Engineer: The target is an HTH gntR-type domain-containing protein.

Target sequence: MIEYRIDKRSGVATYMQIIQQTRQALRLGLLVPGDRLPTAREVVEATAVNPNTVLKAYRELEREGLVEAKRGLGTFVRRSLATAQTAPGSPLRLELAAWMDRAHHAGLSREDVDALYGDVREERYPTGEGQF

Starting minibinder sequence: PTLEDVLERLRRAGNDEPAERMDAFIRQMNLSEREIAAYARLADRYLRRNGGTLTEAQADEVNQRFAEILRSGDLEAVFAQ

Computed backbone of the complex, before any changes:
């Protein structure tokens, strides 16, 4: 089951953090159609966020067609955002894992990896180029 | 007062949004039958103090207050009032 991690000091609204983490899990195939989200009660107990914040996030996910509340049963994933290329075990994921193993052995810190990845990502997927 | 009585009064006042927020809270917080009864009592108290209706902000306030009661374990205090 997904576990939300809320940073109240970030510049991202709490309800948006819940939405973004859910979307990320859907893109990575970590949440699949039929999976149950934690109840709002479980999220509030784990993170101490305002229940209205959790309800707002879940309503937005439902409006987007990603999840569905089933009365008395919970909230369930309705639609995937995953592609075959981002799923666990895909060739691209295995290549990235192998690269990260090499980076770790070369002594790169987490921040070094983030910086290098971000630079290469911007090179290959430049912001604003060719407006897609 | 029952939960249905409270929700019906809100809907008769011509604004479904507060009632929808309360219904979503009950579903998403998976309240027990006893907890729903306490929630209805708290909500009714707010209704009476606000002329028989609630704004969206007031419904959110009921939800936040009830979540605090659940965390403190002070459910029975709601029935005592």
């Amino acid at each position: 089951m997904i576990e939300y991690r809320i940073d109240k000091r970030s510049g991202v609204a709490t309800y948006m953090q819940i939405i973004q983490q859910t979307r990320q899990a859907l893109r990575l195939g970590l949440l699949v159609p039929g999976d149950r989200l934690p109840t709002a009660r479980e999220v509030v107990e784990a993170t101490a966020v305002n229940p209205n914040t959790v309800l707002k996030a879940y309503r937005e996910l439902e409006r987007e067609g990603l999840v569905e509340a089933k009365r008395g049963l919970g909230t369930f994933v309705r639609r995937s955002l995953a592609t075959a290329q981002t799923a666990p075990g895909s060739p691209l994921r295995l290549e990235l894992a192998a690269w990260m193993d090499r980076a770790h052995h070369a002594g790169l810190s987490r921040e070094d990896v983030d910086a290098l990845y971000g630079d290469v990502r911007e090179e290959r997927y430049p912001t604003g180029e060719g407006q897609f | 007062p029952t939960l249905e009585d409270v929700l019906e009064r809100l809907r008769r006042a011509g604004n479904d949004e507060p009632a929808e927020r309360m219904d979503a809270f009950i579903r998403q917080m998976n309240l027990s039958e006893r907890e729903i009864a306490a929630y209805a009592r708290l909500a009714d108290r707010y209704l009476r103090r606000n002329g028989g209706t609630l704004t969206e902000a007031q419904a959110d306030e009921v939800n936040q207050r009830f979540a605090e009661i659940l965390r403190s374990g002070d459910l029975e205090a709601v029935f005592a009032q």

Analyst: Every structure and outcome here is computed, and none rests on a binding measurement.

Engineer: What does Val62Ile do, in the binder's fourth helix?

Analyst: Predicted affinity increases, and this design becomes the parent sequence. The starting binder has no reliable placement on the target, and Ile62 makes no consistent contact with it, so contacts don't explain the gain. The extra methylene may help the binder's own packing.

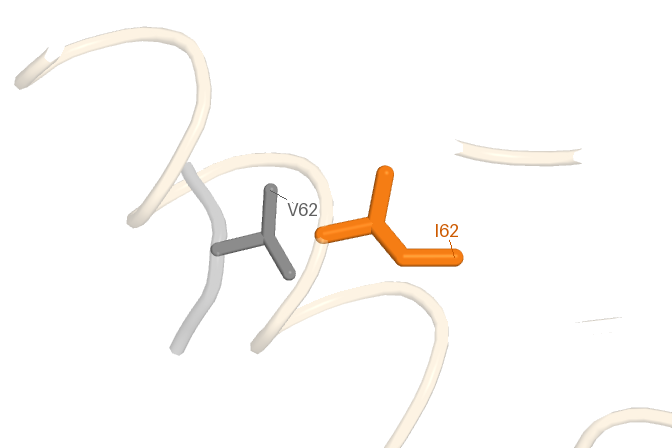
Val62Ile, with no target residue near enough to draw; close-ups show the old side chain in gray, the new in orange and target residues in blue. The close-ups each come from a single predicted structure, whose polar contacts are dashed; the description keeps to bonds found in a majority of the models.

Engineer: And Asp60Leu, in the same helix?

Analyst: Predicted binding is essentially unchanged, so the parent sequence stays. The binder shifts on the target, yet Leu60, like Asp60, rests against target Asn52 and hydrogen-bonds to it through the backbone. That bond needs no particular side chain, which may explain the tolerance.

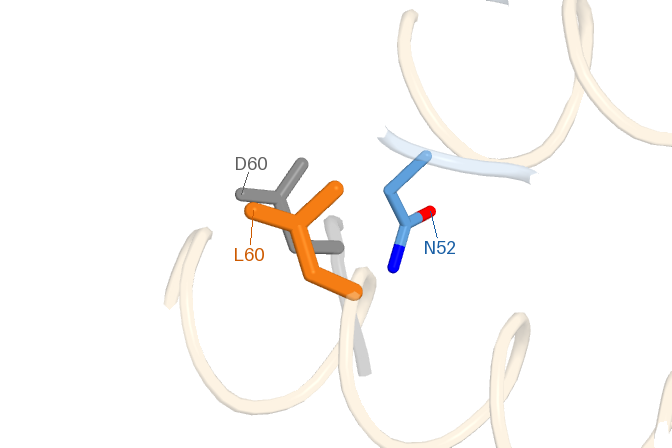
Asp60Leu with target Asn52.

Engineer: What about Asn30Glu, in the loop after the second helix?

Analyst: Computed binding goes down sharply. Asn30 lies against target Gly72 and hydrogen-bonds to its backbone, whereas the Glu30 design has no dependable docking position. Glutamate is longer, charged and lacks the amide's hydrogen-bond donor, so it probably fits this loop poorly.

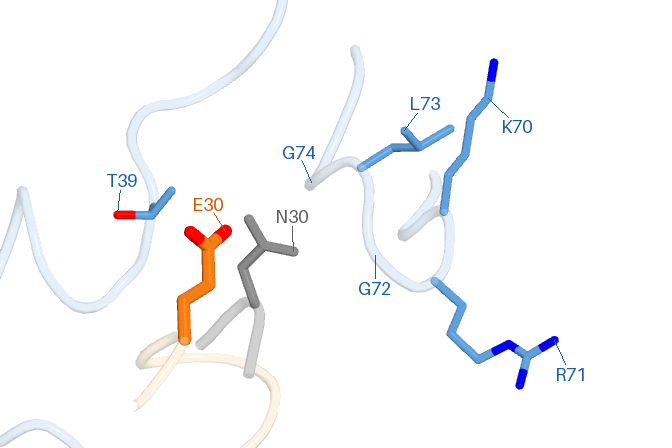
Asn30Glu with target Thr39 and the stretch from Lys70 to Gly74.

Engineer: How does Met29Glu fare, at the end of the second helix?

Analyst: It is far less likely to bind, by the model. Met29 nestles against target Ala40 and Arg41, with a backbone hydrogen bond to the latter. With glutamate, the placement becomes uncertain. Even beside an arginine, this site seems to need hydrophobic bulk more than negative charge.

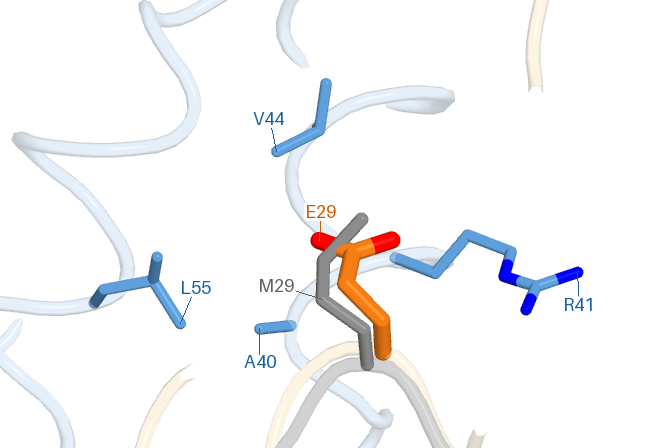
Met29Glu laid onto the earlier pose, with target Ala40, Arg41, Val44 and Leu55.

Engineer: What happens with Glu17Asp, earlier in that helix?

Analyst: Predicted binding is reduced. Glu17 forms a salt bridge with target Arg59, and the Asp17 design cannot be placed with confidence. The charge is the same, so shorter reach or aspartate's weaker helix preference may be responsible.

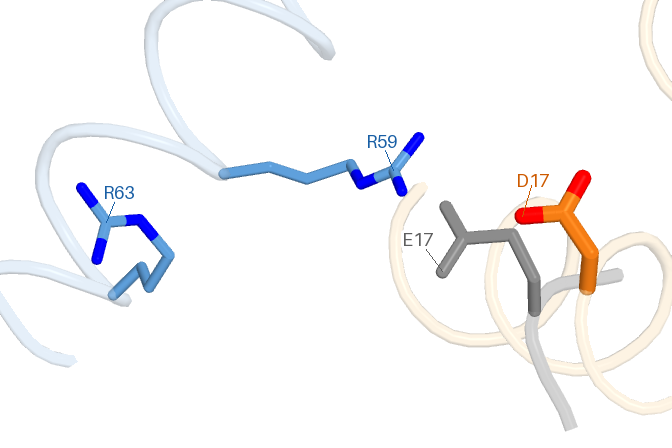
Glu17Asp with target Arg59 and Arg63.

Engineer: And Asn63Tyr, in the fourth helix?

Analyst: There is a large decrease in predicted affinity. The binder's Asn63 only grazes target Asn52 and Leu55, and with tyrosine no convincing complex emerges. A lightly contacting residue may still have little room for a bulky ring.

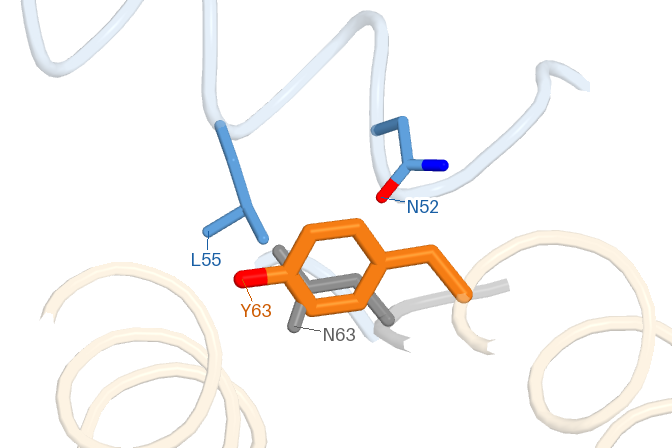
Asn63Tyr with target Asn52 and Leu55.

Engineer: What does Leu70Glu do, further along that helix?

Analyst: Computed binding holds about level, and the substitution is not kept. The binder's Leu70 brushes target Arg41, while Glu70 forms a salt bridge with it. The cost of stripping water from the charges may cancel their attraction.

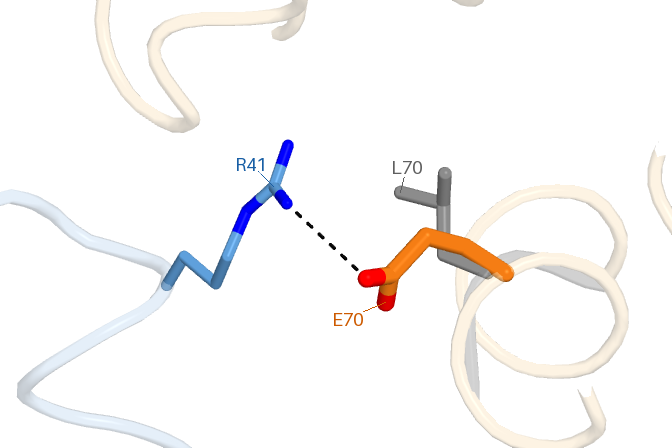
Leu70Glu with target Arg41.

Engineer: How about Ile36Glu, in the third helix?

Analyst: Predicted binding is greatly improved, and this is the new parent sequence. Ile36 has no lasting contact with the target, but Glu36 forms a salt bridge with target Arg71. Turning an idle side chain into a charge partner probably accounts for the gain, which comes even though binder Glu17 loses its bridge to target Arg59.

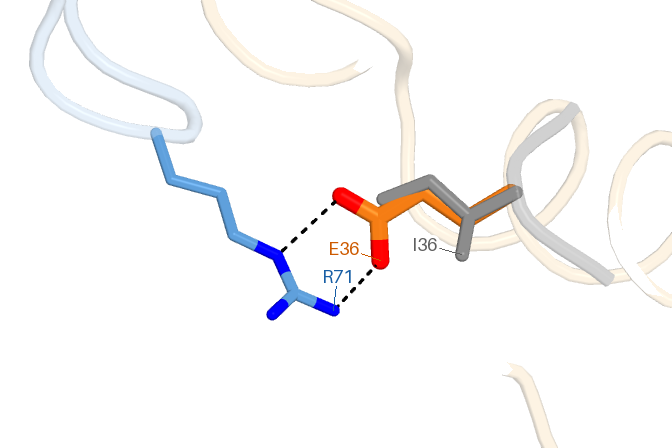
Ile36Glu with target Arg71.

Engineer: What comes of Arg27Gln, in the second helix?

Analyst: Predicted affinity decreases steeply. On the target, Arg27 forms a salt bridge with Glu62, hydrogen-bonds to the Ala69 backbone and leans on Ala69 and Arg71. Gln27 still touches Arg71 and bonds to the Gly72 backbone instead, but the bridge is gone. Binder Gln28 also loses its bond to target Glu62. New contacts elsewhere don't compensate, suggesting that arginine's charge and reach matter here.

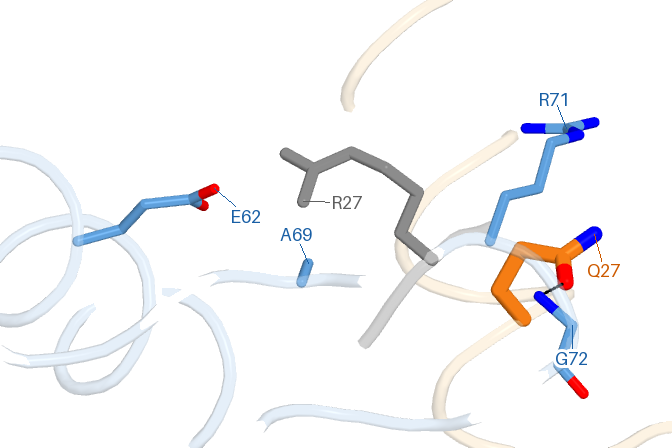
Arg27Gln with target Glu62, Ala69, Arg71 and Gly72.

Engineer: And Glu35Ile, in the third helix?

Analyst: The model makes this design much less likely to bind. Glu35 pairs with target Arg41 in a salt bridge that isoleucine cannot form, and the binder no longer settles in a clear position. That charge pair appears to be an anchor.

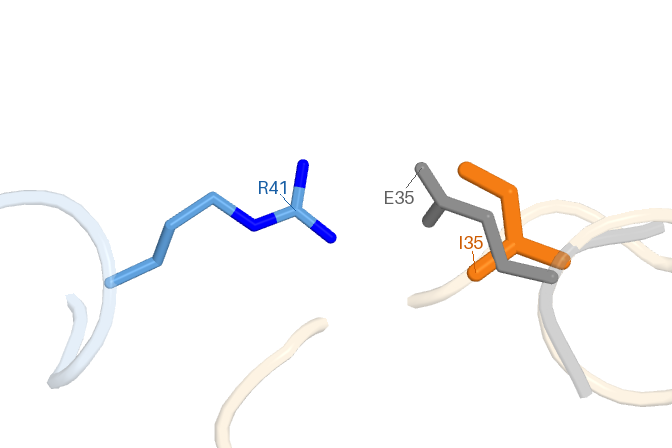
Glu35Ile laid onto the earlier pose, with target Arg41.

Engineer: What does Gln28Asn do, in the second helix?

Analyst: Computed binding goes down. Both residues contact target Leu55 and Tyr58 and share a backbone-to-backbone hydrogen bond with target Ala40. The shorter asparagine bonds to target Thr75 in place of Glu62, while binder Arg27 and Met29 lose hydrogen bonds of their own. It may fill the site less well and unsettle its neighbours.

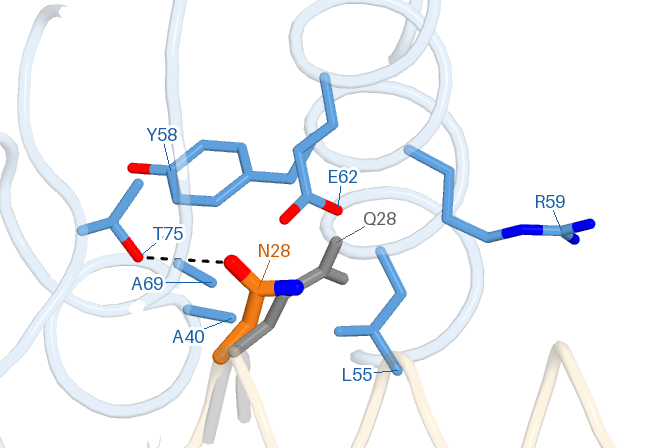
Gln28Asn with target residues including Ala40, Leu55, Tyr58, Glu62 and Thr75.

Engineer: How does Phe25Leu fare, one turn earlier?

Analyst: Predicted binding is much reduced. Phe25 sits against target Leu55, whereas Leu25 meets target Pro51 in a shifted complex that lacks the bridge from binder Arg27 to target Glu62. Both side chains are hydrophobic, so the ring's size and shape probably help keep the helix in register.

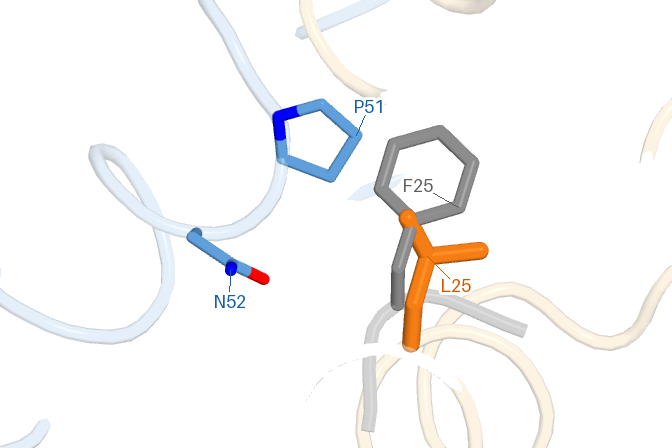
Phe25Leu with target Pro51 and Asn52, the old binder laid onto the new pose.

Engineer: What about Asn30Gly, back in the loop?

Analyst: Predicted affinity falls a long way. In this parent sequence, Asn30 touches target Thr39 and hydrogen-bonds to the target's Gly72 backbone. Glycine does neither and only skims target Arg41, and binder Arg27 and Met29 lose hydrogen bonds too. The asparagine side chain seems to steady this whole stretch.

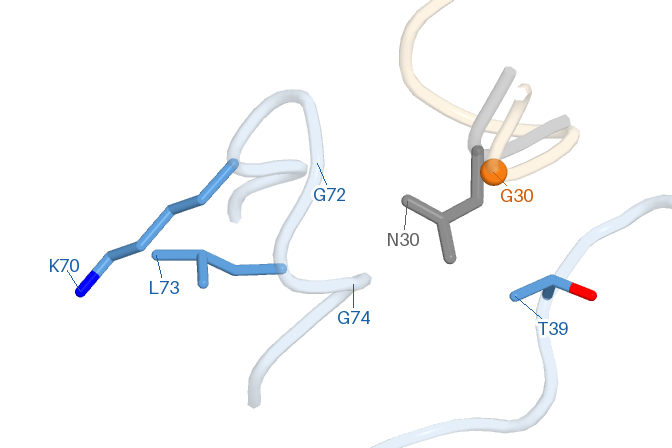
Asn30Gly with target residues including Thr39 and Gly72.

Engineer: And Arg21Trp, in the second helix?

Analyst: Computed binding drops heavily. Arg21 lies close to target Arg59, a like charge, yet removing that apparent repulsion with tryptophan leaves no trustworthy placement. The contacts don't explain this, though the rigid ring may be hard to accommodate.

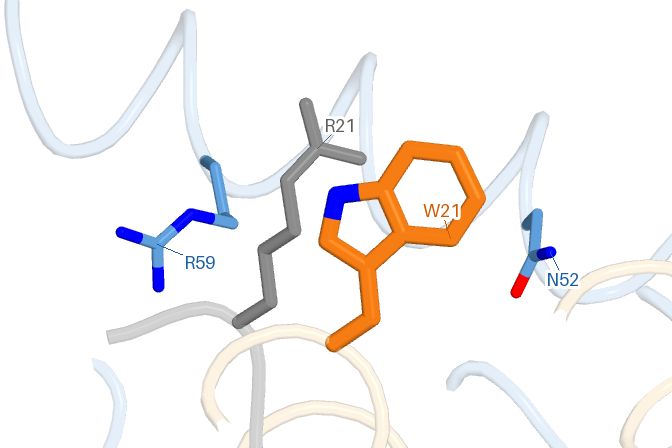
Arg21Trp with target Asn52 and Arg59.

Engineer: What happens with Ile26Thr, in the same helix?

Analyst: Predicted affinity stays about the same, and so does the parent sequence. Ile26 has only a glancing contact with target Arg71, while the Thr26 hydroxyl can hydrogen-bond to it. Binder Asp23 gains a salt bridge to Arg71 as well, but binder Arg27 moves near that positive charge, so the effects may cancel.

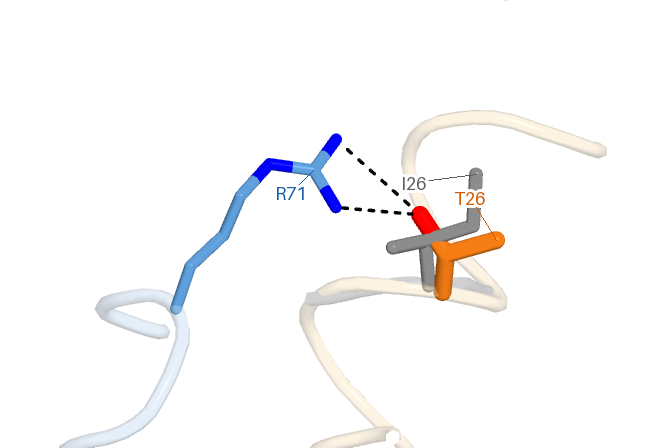
Ile26Thr with target Arg71.

Engineer: How about Asp60Asn, in the fourth helix?

Analyst: By the model, it is about as likely to bind, and it is not carried forward. Asn60 lies less closely against target Asn52 but keeps the backbone hydrogen bond. Together with the leucine result, this suggests that the negative charge is dispensable.

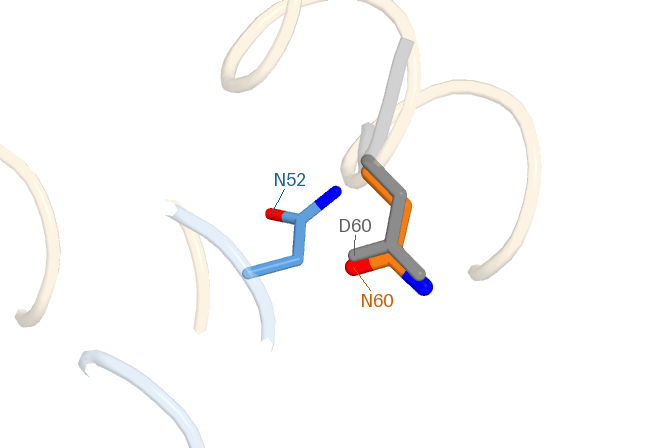
Asp60Asn with target Asn52.

Engineer: What does Asn30Ser do in the loop?

Analyst: Predicted binding is strongly reduced. Serine makes only faint contact with target Thr39, Arg41 and Gly74, and misses the hydrogen bond to the Gly72 backbone. With glutamate and glycine faring similarly, the position appears to need asparagine's particular length and amide group.

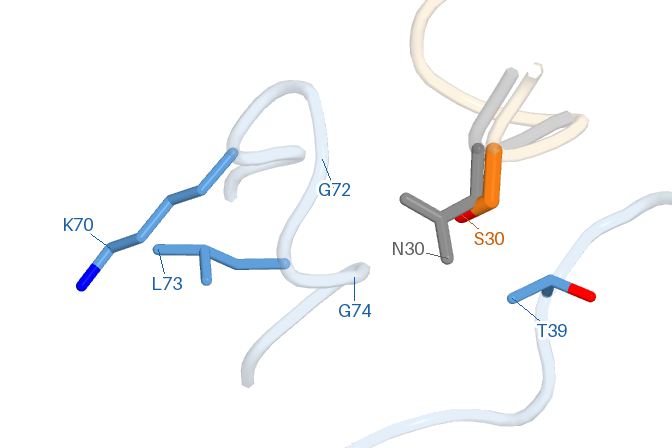
Asn30Ser with target residues including Thr39, Gly72 and Gly74.

Engineer: And Gln28Phe, in the second helix?

Analyst: Computed binding goes up, making this the parent sequence. Phe28 gives up glutamine's hydrogen bond to target Glu62 but keeps the backbone bond with target Ala40. Its contacts extend beyond the target's Leu55 and Tyr58 to Arg59, Glu62, Ala69 and Thr75. Binder Glu17 also regains its salt bridge, while binder Arg27 loses its bond to the Ala69 backbone. Given the asparagine result, filling this pocket probably matters more than a polar bond within it.

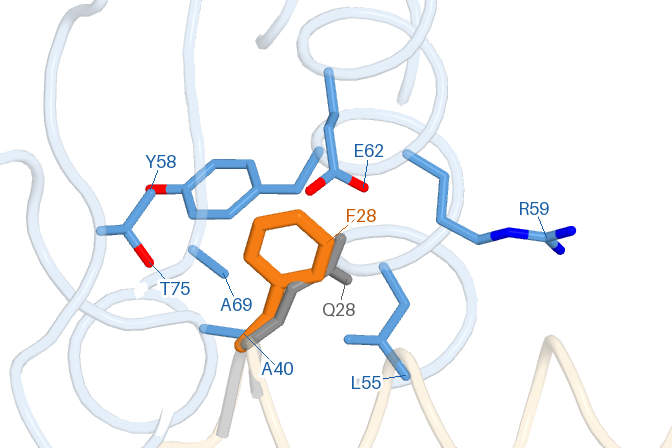
Gln28Phe with target Ala40, Leu55, Tyr58, Arg59, Glu62, Ala69 and Thr75.

Engineer: Which design is best overall?

Analyst: The one carrying Gln28Phe/Ile36Glu/Val62Ile. Its interface is confidently modelled, and it is predicted to be far more likely to bind than the starting design.

Final sequence: PTLEDVLERLRRAGNDEPAERMDAFIRFMNLSEREEAAYARLADRYLRRNGGTLTEAQADEINQRFAEILRSGDLEAVFAQ

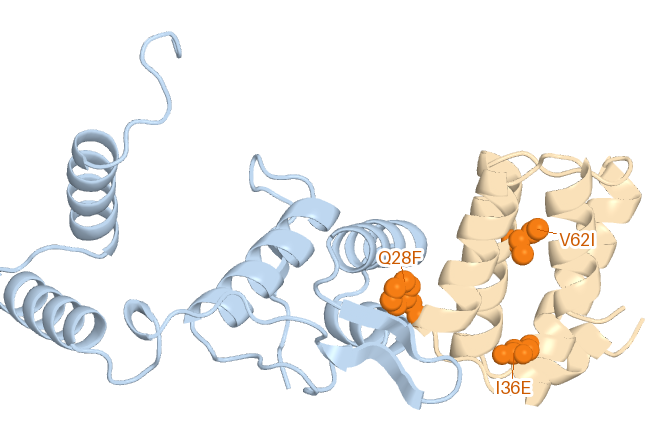
The final complex, with the target in pale blue, the binder in pale orange and the side chains that differ from the start as orange spheres.

Engineer: What does this target want from a binder?

Analyst: The predictions favor a hydrophobic centre on the binder's second helix: Phe25 against target Leu55, Phe28 in the pocket by target Leu55 and Tyr58, and Met29 against target Ala40 and Arg41. Backbone hydrogen bonds from positions 28 and 29 secure that centre, and Asn30 reaches the target's Gly72 backbone.

Around it, they favor long, complementary charges: binder Glu35 for target Arg41, Glu36 for Arg71, Arg27 for Glu62, and Glu17 for Arg59, although that last bridge comes and goes. Isoleucine is preferred to valine at binder position 62, without an evident contact. Binder positions 26, 60 and 70 tolerate the substitutions tried, but the new polar contacts at 26 and 70 bring no predicted gain.

The predictions argue against shortening binder residues 17, 25 or 28, neutralizing 27 or 35, putting an acid at 29, replacing Asn30, or placing large aromatic rings at 21 or 63.